# A binder for a hydrogenase chaperone, change by change

The target is a bacterial hydrogenase formation chaperone of the HypC/HybG/HupF family.

Target sequence: MCLAIPSRVVEIDEVSKTAVVETFGVKRKVSTMLLNEPLQVGDYVLIHVGFAMEKIDPEEAKKTLELFKELFPEEFEDTSGTVSNGNKR

Starting binder sequence: SQRRIFEREFDAQIRRAEREGPLSLNDVLFFLLEIAFMMFMEALEEGSRRALRRTRRFLREGRRIARERAAENGGRVSREDLRELKELLREVLQ

The predicted pose of the binder on its target:
């Protein structure tokens, strides 16, 4: 089993064969050299350590990411622009 | 084992930092998310609340350490800092 996390494509550079992807507000530039099919902004892909490995179903990706976020809510509130809850109130 | 897989992936990041110099904070944060996401998936398959608590601890402390070290080093995370994060993983999984 290798590491893999779903991420949403937010930018594509076809010349360099790279994309910017985002998971929980964290963006990373990744290589798209291993993908076998066209990529569009808004697609979901599995990311393994700097590479987009394959496109995946957006609804399944969103469902799984939402469950992860629900189990660790304080870790993903840093995009709110305010202190999240101070002491888990 | 899952621990051996995660430690191997950490070692790969440490070797990358040795070859290319310190890694960007976003790359390290993303890597920590990859580890935590896999810990989360395994915890769900096992139905283990303890494993979920370990996942939470790793993600919370790992992100804190990575951000603090990057703030001390121009937005970048050194190989020594990656070793510190690997030790956190070991502690969490014990």
């Amino acid at each position: 089993m290798c590491l893999a996390i779903p991420s949403r494509v937010v930018e594509i550079d076809e010349v360099s064969k790279t994309a910017v992807v985002e998971t929980f507000g964290v963006k990373r530039k990744v290589s798209t050299m291993l993908l076998n099919e066209p990529l569009q902004v808004g697609d979901y892909v599995l990311i393994h350590v700097g590479f987009a490995m394959e496109k995946i179903d957006p609804e399944e990706a969103k469902k799984t990411l939402e469950l992860f976020k629900e189990l660790f809510p304080e870790e993903f509130e840093d995009t709110s622009g305010t202190v999240s809850n101070g002491n888990k109130r | 084992s899952q621990r051996r897989i995660f430690e191997r992936e950490f070692d790969a990041q440490i070797r990358r930092a040795e070859r290319e110099g310190p890694l960007s904070l976003n790359d390290v944060l993303f890597f920590l998310l990859e580890i935590a996401f896999m810990m989360f998936m395994e915890a769900l398959e096992e139905g283990s609340r303890r494993a979920l608590r370990r996942t939470r601890r790793f993600l919370r402390e790992g992100r804190r350490i990575a951000r603090e070290r990057a703030a001390e080093n121009g937005g970048r995370v050194s190989r020594e800092d990656l070793r510190e994060l690997k030790e956190l993983l070991r502690e969490v999984l014990q």

The structures here are computed, not measured, and so is every effect on binding: each is a call based on how a structure prediction model scores the interface.

## N26->D

Introduce N26->D and what you get is a predicted decline in binding. Position 26 sits on the binder's helix 2, where asparagine only grazes the target's V26 and K27. Aspartate grazes the same two residues, so the added negative charge finds no firm partner in K27. Elsewhere, the binder's E34 loses its side-chain hydrogen bond to the backbone of the target's V49, which may be part of the cost. N26 stays.

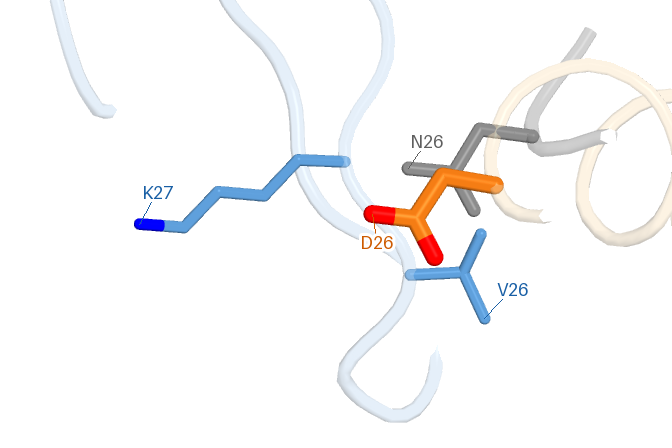
N26->D in close-up, with the old side chain gray, the new one orange, and the target's V26 and K27 blue. Only one of the repeated predictions is pictured each time, with dashes for its possible hydrogen bonds; the discussion ignores those that don't recur across predictions.

## Q13->E with E68->R

The binder bearing Q13->E and E68->R is predicted to outperform the working design. On helix 1, glutamine 13 lightly touches the target's V49; glutamate there also comes near the target's R28. Opposite charges attract, so that is a plausible source of the gain. Position 68, on helix 3, has no lasting contact with the target before or after. Still, the two changes arrive together, and this candidate alone cannot divide the credit. Both are carried forward.

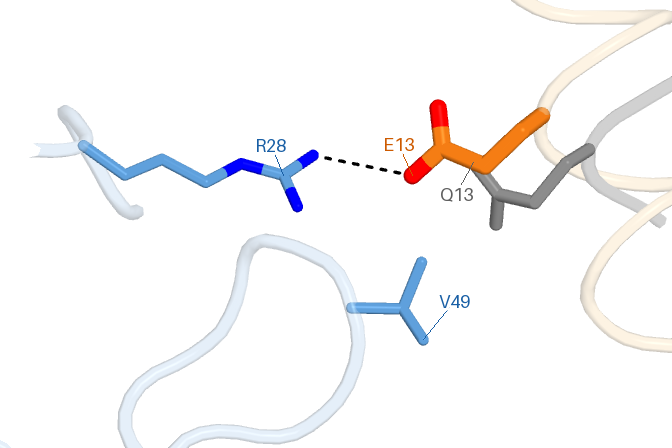
Q13->E in close-up, beside the target's R28 and V49.

## N26->E with L44->Y

Versus the working design, N26->E with L44->Y is predicted to bind equally well. Both positions are on helix 2. Glutamate 26 lies along the target's K27 and its side chain hydrogen-bonds to that residue's backbone, while tyrosine 44 settles against the target's L67, which leucine only brushed. The contact list grows, yet the prediction doesn't move, and the contacts don't say why. Neither change is kept.

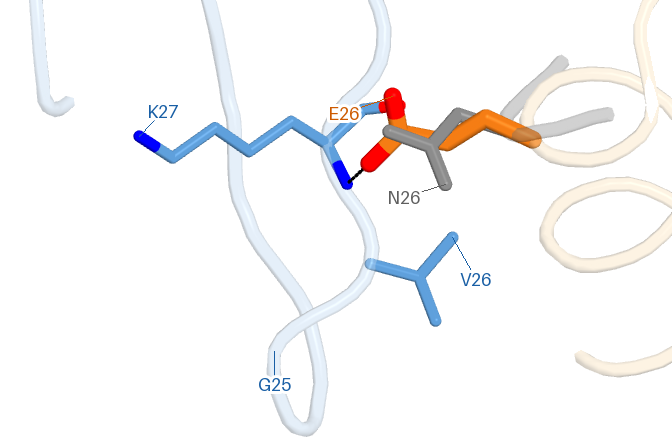
N26->E in close-up, with the target's G25, V26 and K27.

## F37->E

F37->E and its modelled consequence for complex formation with the target: a large loss. Phenylalanine 37, in the middle of helix 2, nestles among the target's I5, P6, T64 and F68. With glutamate there, the model doesn't settle on a reliable placement for the side chain. The likely reason is simple: a charged group is a poor replacement for an aromatic ring in a mostly greasy pocket. F37 stays.

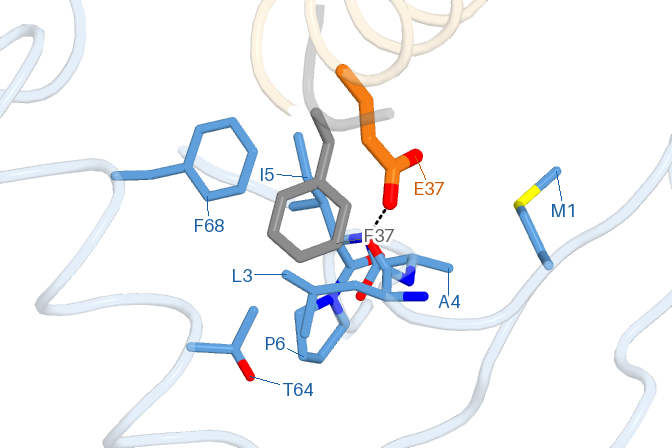
F37->E in close-up, among the target's M1, L3, A4, I5, P6, T64 and F68.

## E9->V with A36->F

Introduce E9->V and A36->F together and what you get is a steep predicted decline in binding. Valine 9, on helix 1, still touches the target's L3, as glutamate did. Phenylalanine 36, on helix 2, reaches further than alanine, meeting the target's F72 and F76 as well as F68. So there is more greasy contact and a much worse prediction. Perhaps the bulky ring strains the fit, or the lost charge at 9 matters; the pair can't tell us which. The working design is unchanged.

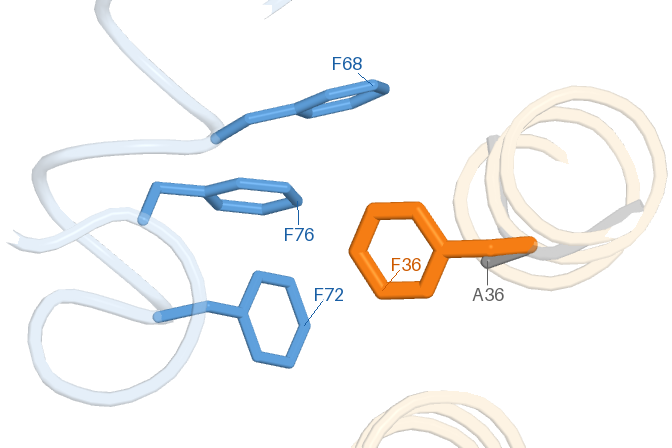
A36->F in close-up, with the target's F68, F72 and F76.

## E13->L with R56->I

The binder bearing E13->L and R56->I is predicted to fall far behind the working design. Leucine 13 keeps no stable contact with the target, where glutamate at least skimmed R28 and V49. On helix 3, isoleucine 56 holds on to the target's F72 and adds L71, but the nearby R60 of the binder loses its salt bridge with the target's E74. Both changes remove a charge, which may be the trouble, though their shares can't be separated here. Neither is kept.

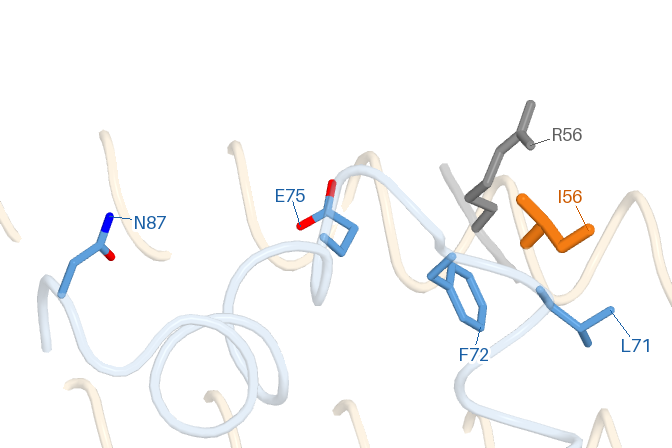
R56->I in close-up, with the target's L71, F72, E75 and N87.

## E9->R with F37->G

Versus the working design, E9->R with F37->G is predicted to bind far worse. Arginine 9 leans on the target's V49 but also puts its positive charge close to the target's R28, and like charges repel. Glycine 37 has no side chain to fill the space the phenylalanine occupied, leaving only faint touches on the target's L3, I5 and F68. Either could hurt, and the two come as a pair. E9 and F37 both stay.

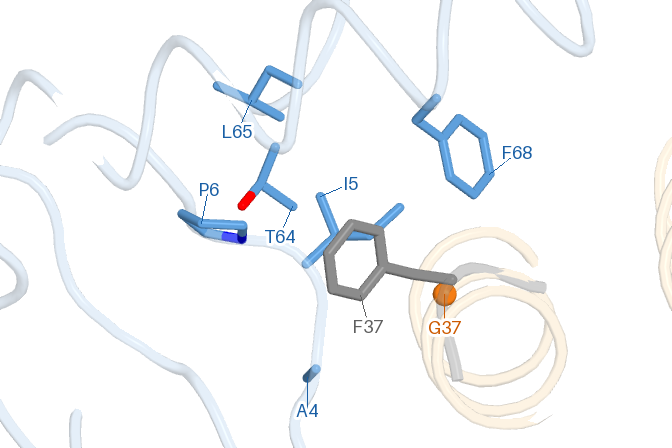
F37->G in close-up, with the target's A4, I5, P6, T64, L65 and F68.

## D27->Y with E34->Q

D27->Y with E34->Q and their expected consequence for complex formation with the target: a large loss. Before the change, both helix 2 acids form salt bridges with the target's R28. Tyrosine 27 still lies against that arginine, and glutamine 34 still hydrogen-bonds to it, but both negative charges are gone. Glutamine's other hydrogen bond goes to the backbone of the target's I47, where glutamate's went to V49. Losing the charge opposite R28 is a reasonable suspect, with the blame shared. Neither change is kept.

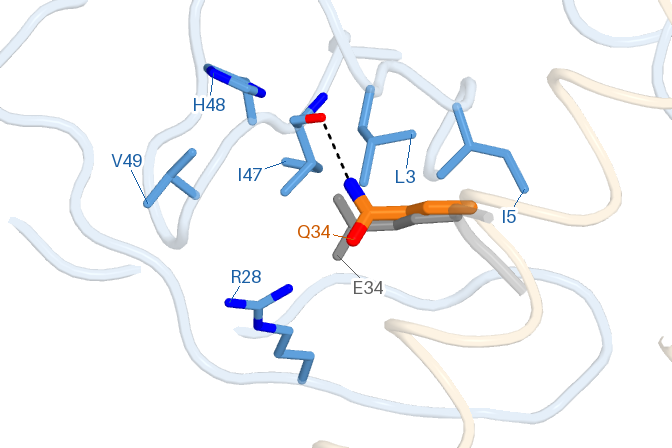
E34->Q in close-up, with the target's L3, I5, R28, I47, H48 and V49.

## E9->D

Introduce E9->D and what you get is a predicted improvement in binding. The charge is the same and the side chain is one carbon shorter. Glutamate 9 rests on the target's L3; aspartate instead hydrogen-bonds to the target's H48 and sits against H48 and V49. A polar partner plausibly suits an acid better than a leucine does. The gain comes even though the binder's E34 gives up its salt bridge with R28. This is a single change, so the credit is its own, and D9 is carried forward.

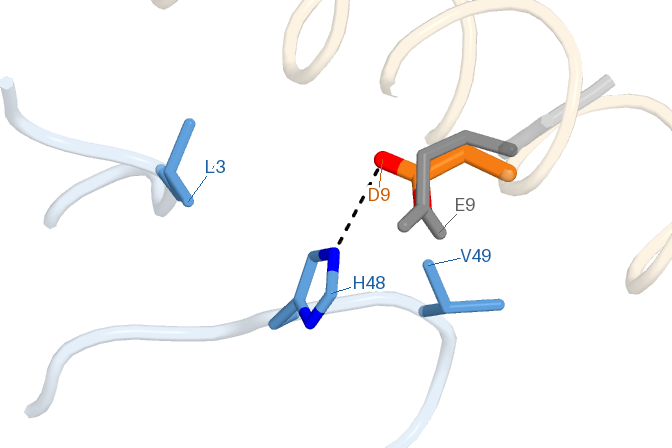
E9->D in close-up, with the target's L3, H48 and V49.

## N26->D, now alongside D9

The binder bearing N26->D is predicted to perform like the working design. We have met this change before, on an earlier background. Again, both asparagine and aspartate merely skim the target's V26 and K27. This time E34's hydrogen bond isn't reported lost, and the binder's R60 gains a salt bridge with the target's E75. Position 26 looks like an edge where the charge buys little. N26 stays.

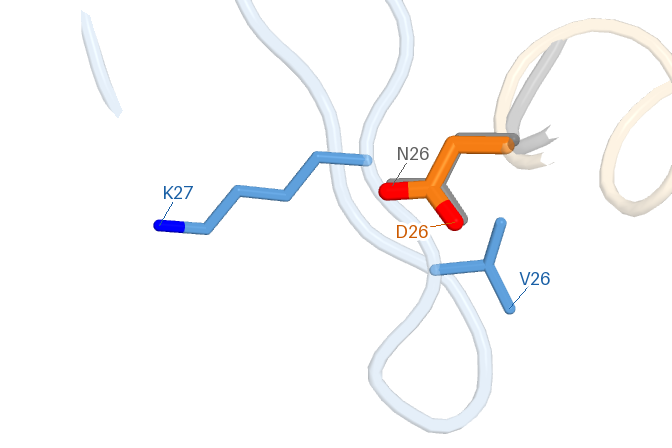
N26->D in close-up on the D9 background, with the target's V26 and K27.

## A36->S with F40->M

Versus the working design, A36->S with F40->M is predicted to bind better. Serine 36 keeps alanine's contact with the target's F68. Methionine 40 holds F68, L71 and F72 but lets go of L67, which the binder's L44 now covers. Both new residues are small or flexible, so the helix may sit more comfortably against this greasy surface. That is an inference, and the two changes share the credit. Both are carried forward.

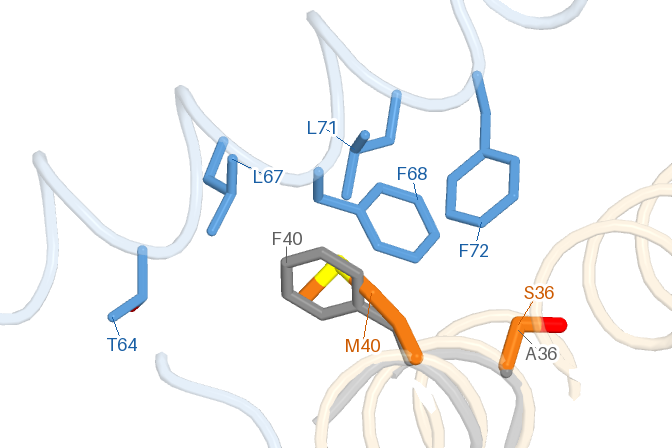
A36->S and F40->M in close-up, with the target's T64, L67, F68, L71 and F72.

## E34->S

E34->S and its predicted consequence for complex formation with the target: a large loss. Glutamate 34 touches the target's I5, H48 and V49, and its side chain hydrogen-bonds to the V49 backbone. Serine keeps only I5. It is shorter and uncharged, so it probably can't replace what glutamate does here. The neighboring E13 also loses its contact with V49. This time the change stands alone, so the fall belongs to position 34. E34 stays.

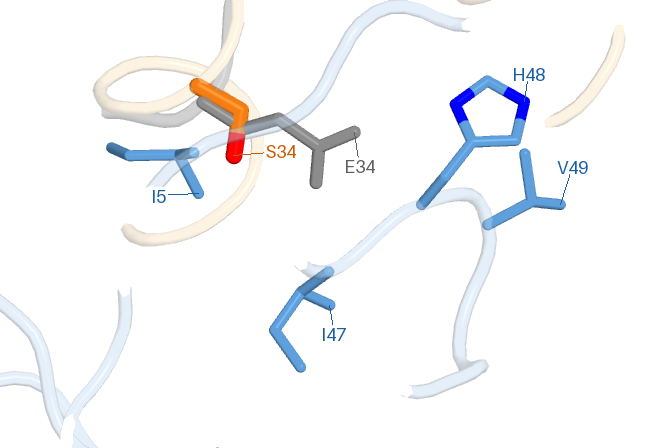
E34->S in close-up, with the target's I5, I47, H48 and V49.

## E34->S with R56->K

Introduce E34->S and R56->K together and what you get is a steep predicted decline in binding. Serine 34 again keeps only the target's I5. Lysine 56 gives up arginine's side-chain hydrogen bond to the L71 backbone but gains a salt bridge with the target's E74. That new bridge doesn't rescue the design. Serine 34 is costly by itself, so it probably accounts for much of the drop. Neither change is kept.

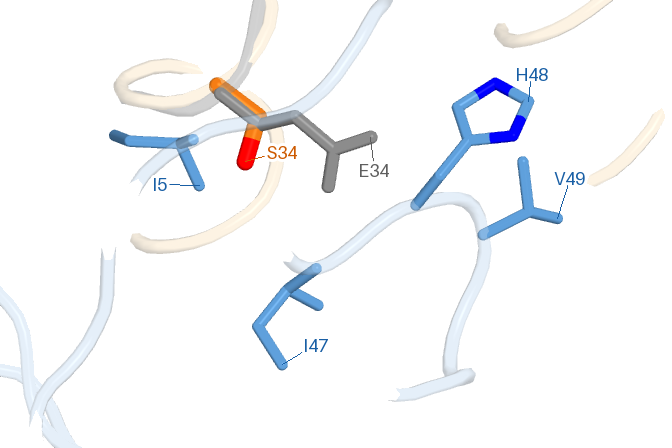
E34->S in close-up, from the candidate that also carries R56->K, with the target's I5, I47, H48 and V49.

## N26->D with R56->K

The binder bearing N26->D and R56->K is predicted to perform like the working design. Aspartate 26 has only slight contact with the target's V26 and K27. Lysine 56 makes the same trade as before: the hydrogen bond to L71's backbone goes, a salt bridge with E74 arrives, and the contact with F72 remains. Both side chains are positive, which may be why the swap is tolerated. N26 and R56 stay.

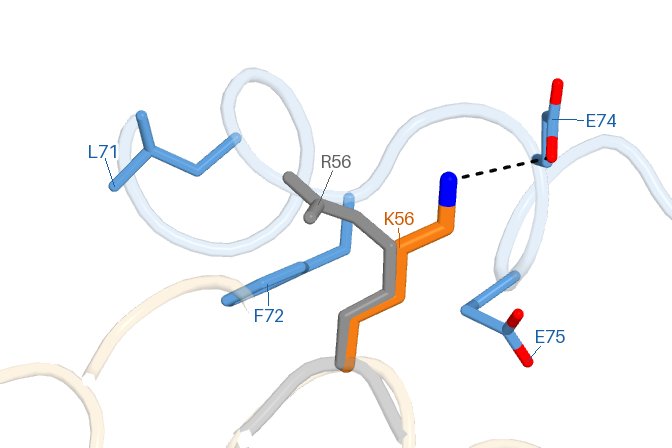
R56->K in close-up, with the target's L71, F72, E74 and E75.

## E13->L

Versus the working design, E13->L is predicted to bind far worse. By now glutamate 13 has a salt bridge with the target's R28 and rests on V49. Leucine keeps neither, and the binder's D9 loses its contacts with H48 and V49 too. E34 picks up a salt bridge with R28, but that doesn't make up the difference. A greasy side chain can't pair with an arginine's charge, which fits the result. E13 stays.

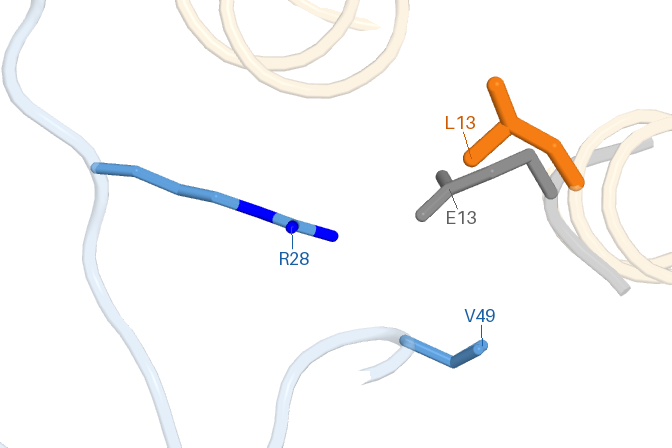
E13->L in close-up, with the target's R28 and V49.

## M38->E with M40->F

M38->E with M40->F and their modelled consequence for complex formation with the target: a loss. Methionine 38 sits on the target's L3 and A4; glutamate keeps only L3, and a charge against such greasy neighbors is an unpromising match. Phenylalanine 40 recovers the contact with the target's L67 while keeping F68, L71 and F72, so extra contact again fails to bring a better prediction. The two effects can't be separated. M38 and M40 stay.

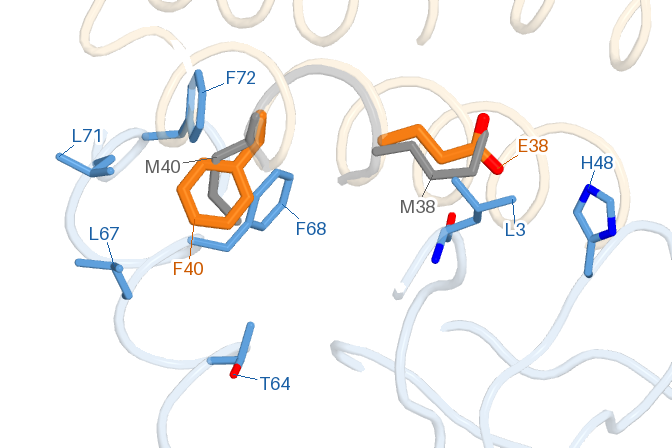
M38->E and M40->F in close-up, with the target's L3, H48, T64, L67, F68, L71 and F72.

## L29->A

Introduce L29->A and what you get is no predicted shift in binding. Leucine 29, on helix 2, makes only passing contact with the target's V26, and so does alanine. Some contacts elsewhere thin out, including E34's with V49, without moving the prediction. A side chain that does little at the interface is probably cheap to trim. L29 stays.

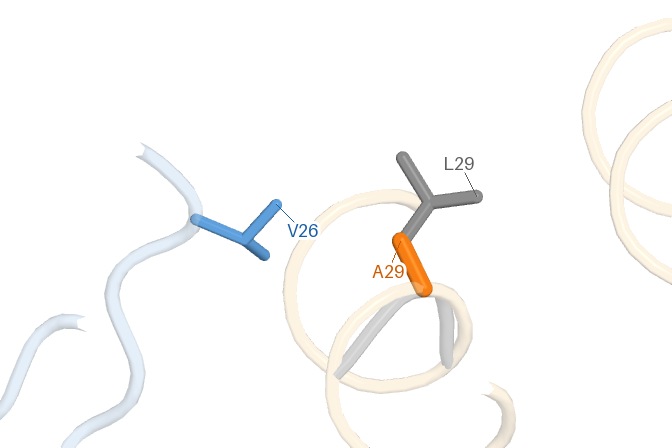
L29->A in close-up, with the target's V26.

## D9->E

The binder bearing D9->E is predicted to underperform the working design. This is the earlier change run backward. Glutamate 9 returns to the target's L3 and still touches H48, but loses the hydrogen bond to it and the contact with V49. Binder residues D27 and E34 both gain salt bridges with R28, and that still isn't enough. With the charge unchanged, side-chain length is the likely difference. D9 stays.

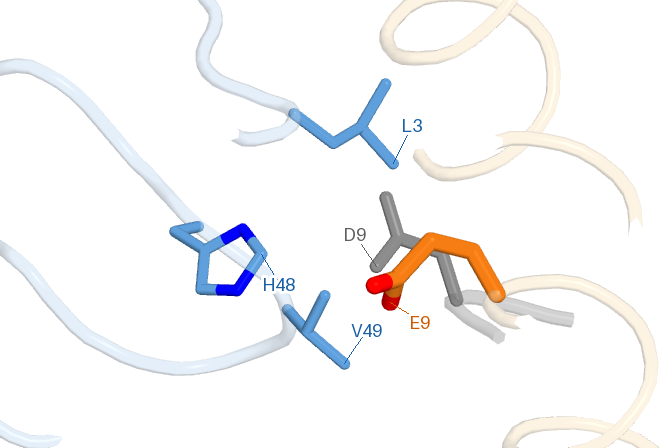
D9->E in close-up, with the target's L3, H48 and V49.

## E13->Q

Versus the working design, E13->Q is predicted to bind far worse. Glutamine is nearly the same size as glutamate but carries no charge. The salt bridge with the target's R28 disappears, leaving light touches on R28 and V49. This isolates what the earlier pair could not: on this background, the negative charge at 13 appears to matter a great deal. E13 stays.

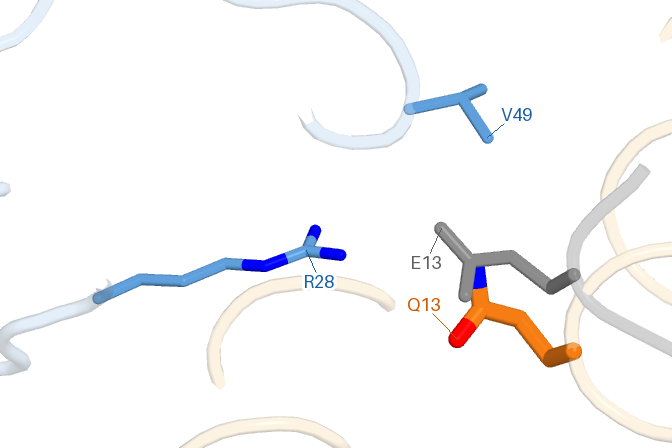
E13->Q in close-up, with the target's R28 and V49.

## The final design

The last working design is the overall best. It carries E9->D, Q13->E, A36->S, F40->M and E68->R, and is predicted to bind far better than the start.

Final binder sequence: SQRRIFERDFDAEIRRAEREGPLSLNDVLFFLLEISFMMMMEALEEGSRRALRRTRRFLREGRRIARRRAAENGGRVSREDLRELKELLREVLQ

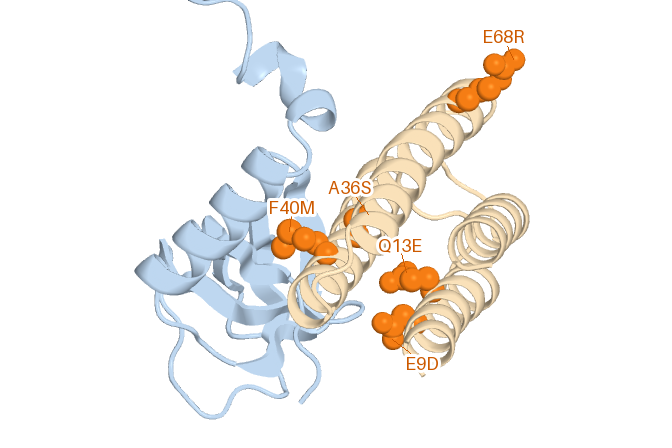
The whole final complex, with the target pale blue, the binder pale orange, and the side chains that differ from the start shown as orange spheres.

## What this target wants from a binder

The predictions favor acids facing the target's R28, H48 and V49. Position 13 wants glutamate: leucine and glutamine each fail there on their own. Position 9 favors aspartate, with glutamate second; valine and arginine appear only in losing pairs. Position 34 wants glutamate, since serine alone is costly and glutamine falls in a pair.

Along the middle of helix 2, the target offers a greasy surface. Position 37 wants phenylalanine against I5, P6, T64 and F68; glutamate fails alone, and glycine fails in a pair. F30 covers much of the neighboring strand surface but is never varied, so its importance is untested. Positions 36 and 40 seem to favor serine and methionine, though that evidence comes from pairs. Methionine at 38 looks sensible beside L3 and A4, with the same caution.

On helix 3, a positive residue at 56 suits the end of the site near L71, F72 and E74. Lysine seems tolerated in place of arginine, while isoleucine appears only in a losing pair. R60 and R63 face the target's acids as well, but are untested.

Positions 26 and 29 are more forgiving, and changes there bring no predicted gain.

What to avoid, then, is a charge in the greasy center, a neutral side chain at 13 or 34, and bulk added just to collect contacts. Several candidates here gain contacts and still gain nothing in predicted binding.